# Fitting a minibinder to a DUF2799 domain-containing protein

A site built from both helices and strands, with aliphatic side chains scattered among charges and glutamine amides, poses a chemical problem: a binder must cover the nonpolar groups while leaving the polar ones either solvated or paired. The target here, a DUF2799 domain-containing protein from Rhodobacterales, presented such a surface.

Target sequence: MRLAAPALASLVILAACATPRESCINEATRDLRQVNALILETQQNLARGYGLETRQETRVVPSRCTGQGKDAEGNSFSFRYDCERTDVFDTQVPVTIDIAAERRKLDQLVAQQRVLERQAQAQTQACIAAYPE

Starting minibinder, 70 residues: NDDEERRLKRRLAALQRQEEILQAELAVARERLRRGEDPEEAKAQIAQLLSQIKQTKDQIVDVFIQLYQN

A model of the two together, with the target as the first chain:
């Protein structure tokens, strides 16, 4: 009895491998990028007067599937046929927000943004020094 | 003080890792639903994951706000 090693599908890693410098800079700027995104979202909520909540939606869409059959000799073969699949996508639903609280949140995030800008700038310079091209 | 700032930065990093994990789990659950594997369970899992992601993002905001107060 012998365990057949599974045929390893070549794992194509589509994400680009970050260099050490790029990884260092990505870490140095992560908090700033996150605070910037939060500031933008908060500003948009204030401009609308309400917030947005993500909900899932589904729909059935046409697809192509693979079936299996056997010929007269018992050999397996594959064939393609029309089938259906379920798509999942996000939609945004309005939610009530406390405008005064949202304004205070924005002010606090902007204050933290200033701190993070200085830290990210200094840390990015350190990354470049530590990992020259 | 410096100890509190370090504690908040560690919590922030933990929450950021938690959000990354939840987003990856969401992608897996969406693929299950797209393939038609256990569709009602996948829908329930997606809804739970979206709620957890929102909660985690709200906690991240709270940590950023606390860092400003220090």
């Amino acid at each position: 009895m012998r365990l057949a090693a599974p045929a390893l599908a070549s794992l194509v890693i589509l994400a680009a491998c970050a260099t050490p410098r790029e990884s260092c800079i990505n870490e140095a700027t992560r908090d700033l990028r996150q605070v910037n995104a939060l500031i933008l979202e908060t500003q948009q909520n204030l401009a609308r007067g309400y917030g947005l909540e993500t909900r899932q939606e589904t729909r059935v869409v046409p697809s192509r599937c693979t079936g299996q059959g056997k010929d007269a000799e018992g050999n397996s073969f594959s064939f393609r046929y029309d089938c259906e699949r379920t798509d999942v996508f996000d939609t945004q639903v309005p939610v009530t927000i406390d405008i005064a609280a949202e304004r205070r949140k924005l002010d606090q995030l902007v204050a933290q943004q200033r701190v993070l800008e200085r830290q990210a700038q200094a840390q990015t310079q350190a990354c470049i020094a530590a990992y020259p091209e | 003080n410096d100890d509190e700032e370090r504690r908040l930065k560690r919590r922030l990093a933990a929450l950021q890792r938690q959000e990354e994990i939840l987003q990856a789990e969401l992608a897996v659950a969406r693929e299950r639903l797209r393939r038609g594997e256990d569709p009602e369970e996948a829908k329930a899992q997606i809804a739970q994951l979206l709620s957890q992601i929102k909660q985690t993002k709200d906690q991240i905001v709270d940590v950023f706000i606390q860092l400003y107060q220090n």

All structures and effects on binding described here were predicted by computation, not measured. Each design was made from the template, the best binder up to that point, and compared with it.

## Design 1: Q16R

The substitution Q16R, in binder helix 1, left the ranking about the same and was not kept. Q16 had hydrogen-bonded to target R30, D31 and Q34. Arginine preserved the bond to Q34 and formed a salt bridge with D31, but brought its positive charge close to target R30. Attraction and repulsion may have roughly cancelled.

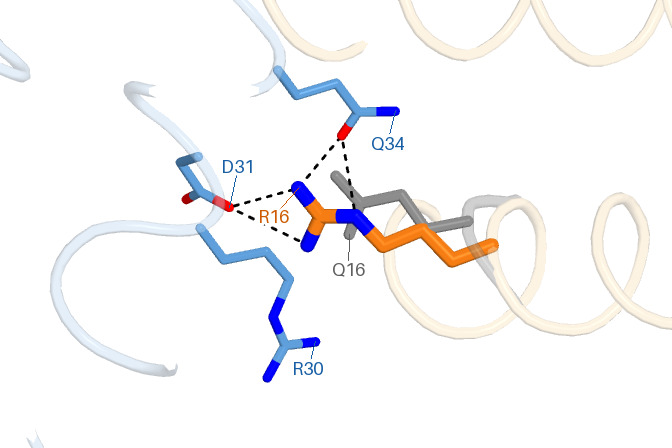
Q16R beside target R30, D31 and Q34, with the old side chain gray, the new one orange and target residues blue. These views use one predicted model apiece and draw its polar contacts as dashes; a bond that most other predictions lack is treated as absent in the text.

## Design 2: R30Q

R30Q, in binder helix 1, made little difference to predicted affinity. A salt bridge with target D90 gave way to a hydrogen bond and packing with target Q56, apparently an even exchange. The template kept its arginine.

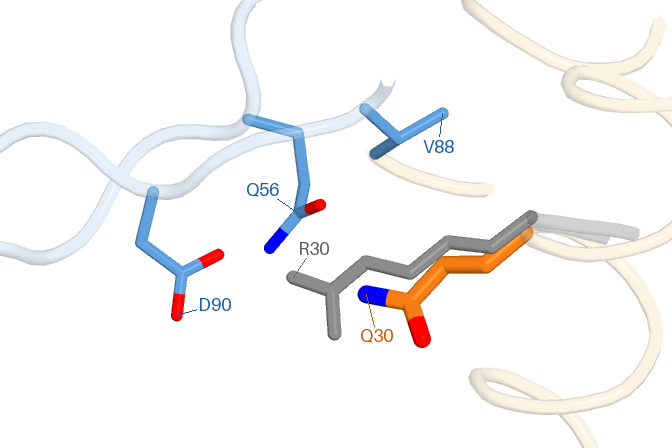
R30Q with target Q56, V88 and D90.

## Design 3: I65T

With I65T in helix 2, the design ranked worse and was set aside. Isoleucine had rested against target Q108, whereas the smaller, polar threonine hydrogen-bonded to target Q112. Helix 1 gained packing on the target strands, but the losses included binder R30's salt bridge with target D90 and binder V61's contact with target K105.

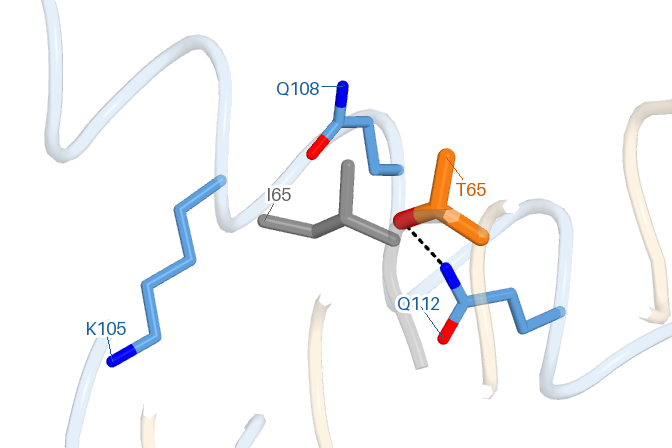
I65T with target K105, Q108 and Q112.

## Design 4: A29V

A29V, in helix 1, gave a predicted gain and entered the template. Neither alanine nor valine touched the target consistently, although binder F64 gained packing against target Q112. The larger side chain may have acted indirectly, but the contacts did not reveal how.

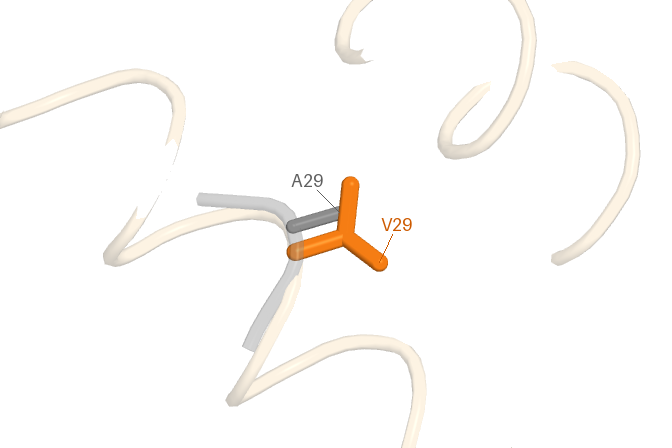
A29V, with no target residue near enough to be drawn.

## Design 5: I65T

On the A29V template, I65T was predicted to bind far more weakly and was discarded. Packing on target Q108 was again exchanged for a hydrogen bond to target Q112. Binder Y68 shifted from target A111 to L116, while binder V61 and F64 lost target K105 and L116, respectively. The substitution seemed to unsettle neighbouring packing along helix 2.

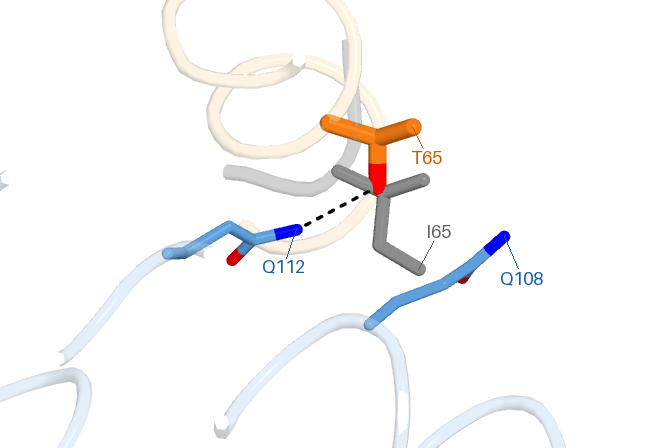
I65T with target Q108 and Q112.

## Design 6: N70E

N70E, in the loop at the binder's C-terminus, brought a predicted loss, so N70 stayed. Neither residue held a lasting target contact. Among the changes elsewhere, binder Q16 stopped packing on target R30 and binder F64 lost target Q112, but any link to the added negative charge was unclear.

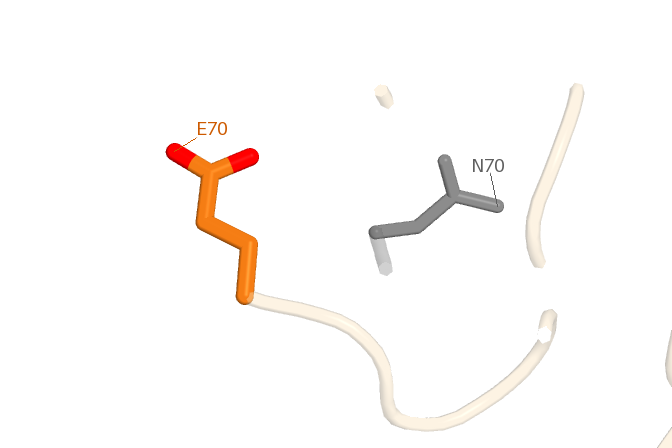
N70E, with the old binder superimposed on the new pose and no target residue close enough to draw.

## Design 7: A47S

A47S, in helix 2, was expected to hurt binding and was not adopted. Alanine had made no regular contact, and serine only grazed target Q56. Binder F64 lost target Q112, and binder Y68 moved from target A111 to L116. Serine's lower helix propensity may also have contributed.

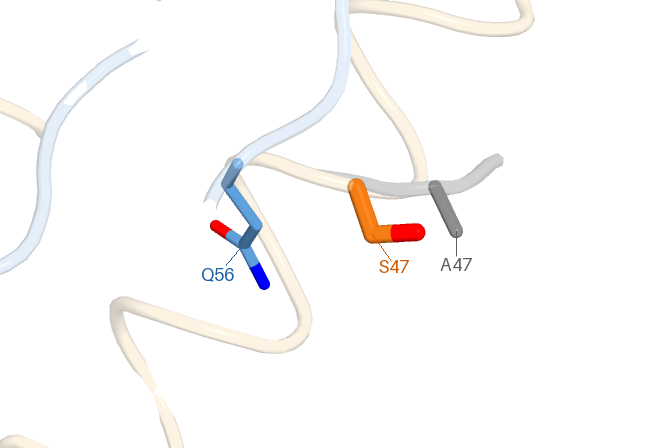
A47S with target Q56.

## Design 8: L50R

With L50R in helix 2, predicted affinity rose. Leucine had scarcely reached target T54, whereas arginine packed against it and formed a salt bridge with target D90. A long aliphatic stem ending in a positive charge probably suited these strand residues, outweighing the lost contacts between binder Q16 and target R30. The template became A29V+L50R.

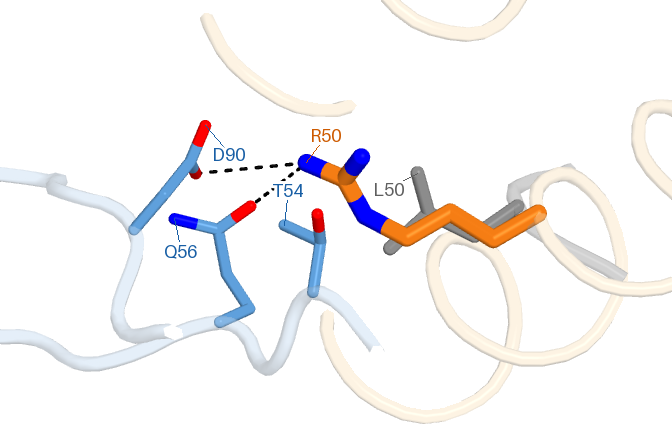
L50R with target T54, Q56 and D90.

## Design 9: Q16R

Q16R, made on A29V+L50R, ranked level with the template and was not retained. Glutamine had bonded to target D31 and Q34; arginine again bonded to Q34 and paired with D31 at the price of approaching target R30. Gains elsewhere came with losses, including the salt bridge from binder K57 to target E41, and apparently these balanced.

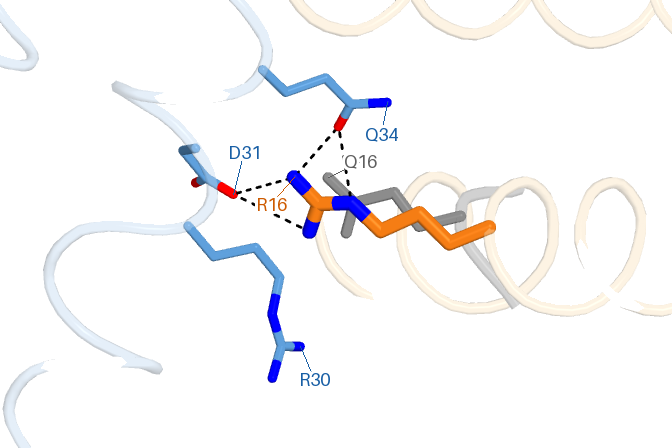
Q16R with target R30, D31 and Q34.

## Design 10: I65T

When I65T was made on A29V+L50R, predicted affinity fell, and isoleucine remained. Threonine once more traded packing on target Q108 for a bond to Q112. Binder Y68 gained contacts, but binder F64 lost target Q112 and L116, and binder K57 lost target E41. A hydrogen bond that replaces bonds to water often yields little, which may explain why this one did not compensate.

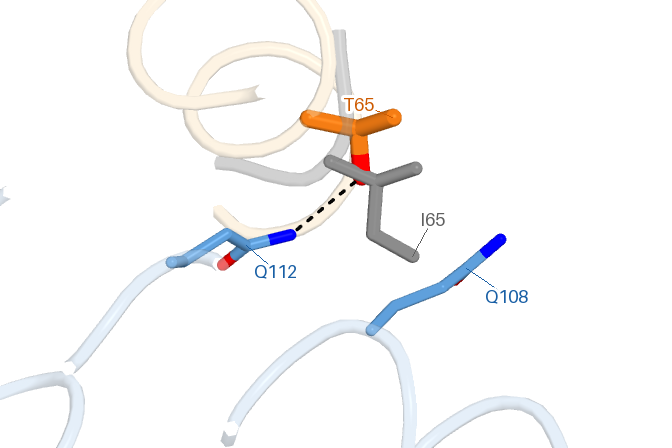
I65T beside target Q108 and Q112.

## Design 11: L12Y

L12Y, in helix 1, produced a large predicted loss and was dropped. Leucine had brushed target D31, and tyrosine merely skimmed D31 and Q34. Despite new contacts on helix 2, hydrogen bonds from binder Q16 to target D31 and binder E19 to target Q34 disappeared, as did binder K57's salt bridge. The bulky ring may have displaced these polar pairs.

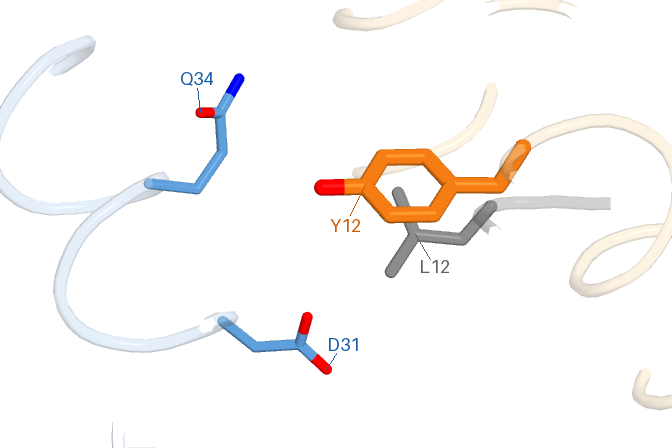
L12Y with target D31 and Q34.

## Design 12: S51R

S51R, in helix 2, had no appreciable effect on the ranking, and the template was unchanged. Neither side chain engaged the target steadily. Adjacent helical residues point about 100 degrees apart, so this arginine probably faced away from the partners available to binder R50.

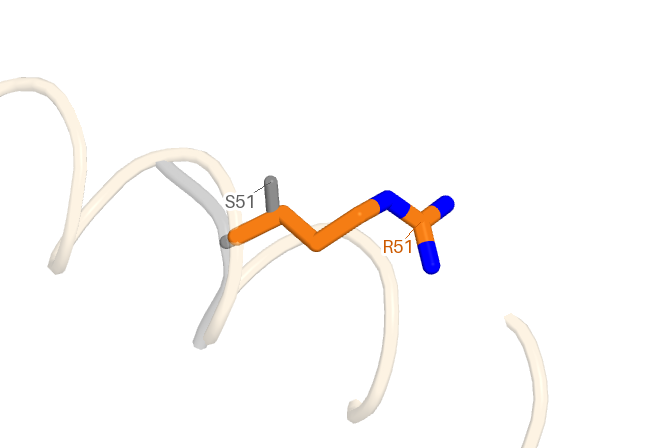
S51R, with no target residue within drawing range.

## Design 13: F64L

The design carrying F64L, in helix 2, was predicted to bind more weakly, so F64 was preserved. Its ring had lain against target D31, Q34, V35, L38, Q112 and L116, while leucine packed only on V35. The smaller, branched side chain appeared unable to span this patch of the target helices.

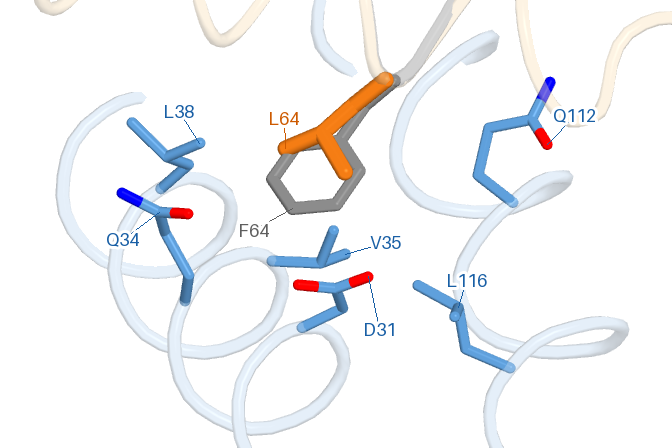
F64L with target D31, Q34, V35, L38, Q112 and L116.

## Design 14: Q69N

Q69N, at the end of helix 2, ranked better and was carried forward. Glutamine had made glancing contact with target Q108, and the shorter asparagine had no steady partner. A backbone hydrogen bond between binder Y68 and target Q112 also vanished, so the contacts did not explain the gain.

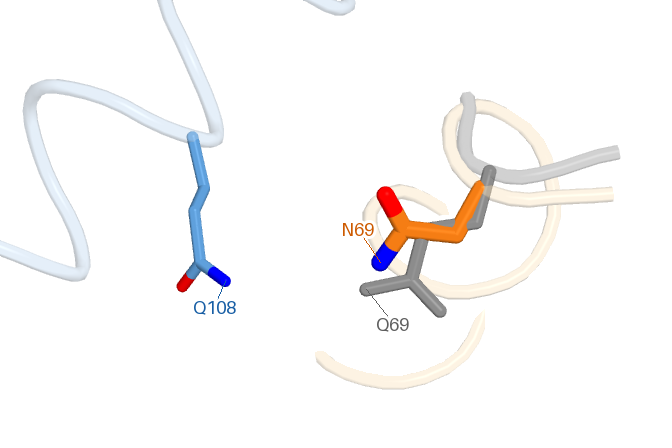
Q69N with target Q108.

## Design 15: V61Y

With V61Y in helix 2, predicted affinity fell sharply, and the template kept valine. V61 had packed against target L38 and K105. Tyrosine retained K105, reached target L109 and hydrogen-bonded to Q108, but gave up L38, while binder Y68 lost target A111. The ring was probably too large for the space that valine filled.

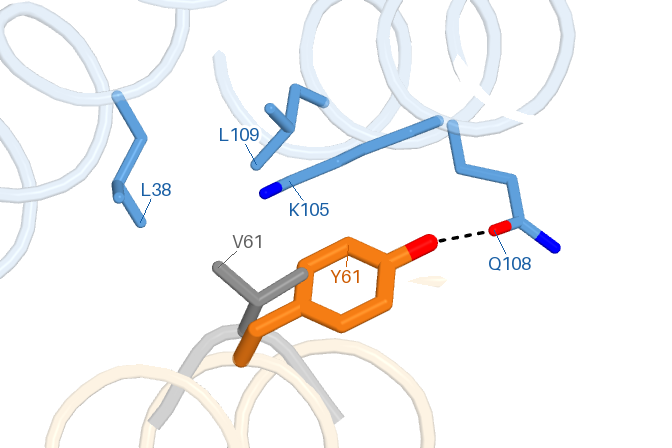
V61Y with target L38, K105, Q108 and L109.

## Design 16: Y68F

Y68F, in helix 2, was predicted to bind about as tightly as the template and was not taken up. Both rings lay against target A111, Q112 and V115, suggesting that the tyrosine hydroxyl contributed little.

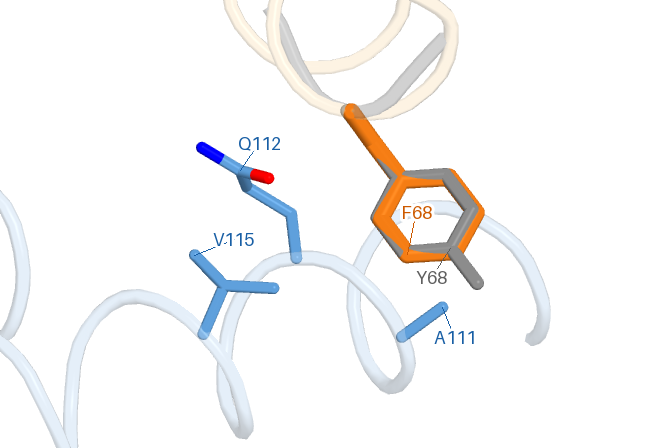
Y68F with target A111, Q112 and V115.

## A29V+L50R+Q69N

The best design overall combined A29V+L50R+Q69N. It ranked far better than the starting binder, and its interface was predicted with confidence.

Final sequence: NDDEERRLKRRLAALQRQEEILQAELAVVRERLRRGEDPEEAKAQIAQLRSQIKQTKDQIVDVFIQLYNN

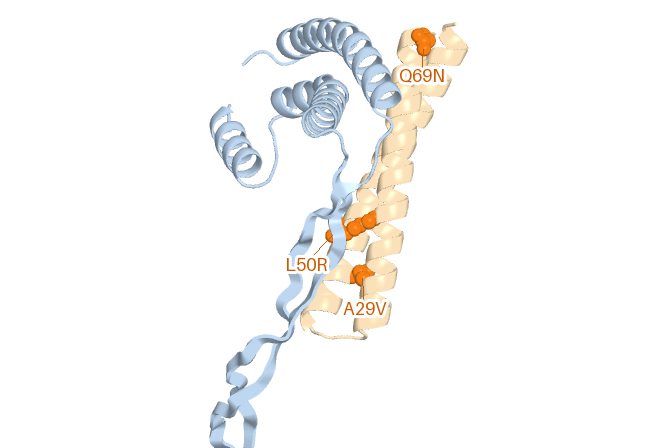
The whole final complex, with the target pale blue, the binder pale orange and side chains that differ from the start as orange spheres.

Against the target helices, the predictions favored a closely fitted nonpolar face on binder helix 2. This meant compact valine at 61 against target L38 and K105, a broad aromatic ring at 64 over target V35, L38 and L116, isoleucine at 65 against target Q108, and either tyrosine or phenylalanine at 68. Nearby, binder I60 packed on target Q34, binder Q16 hydrogen-bonded to target D31 and Q34, and binder K57 paired with target E41.

On the target strands, the predictions favored arginine at binder position 50, reaching target T54, Q56 and D90. Binder R30 shared D90, although glutamine had served about as well in the starting design, and binder L33, R34, K43 and I46 covered target Q56, T58 and V88. Binder V29 and N69 were also preferred, for reasons the contacts left open.

The predictions argued against tyrosine at binder positions 12 and 61, leucine at 64, serine at 47, glutamate at 70 and, on every template tried, threonine at 65. At positions 61 and 65, they favored preserving the existing nonpolar fit over exchanging it for a new hydrogen bond.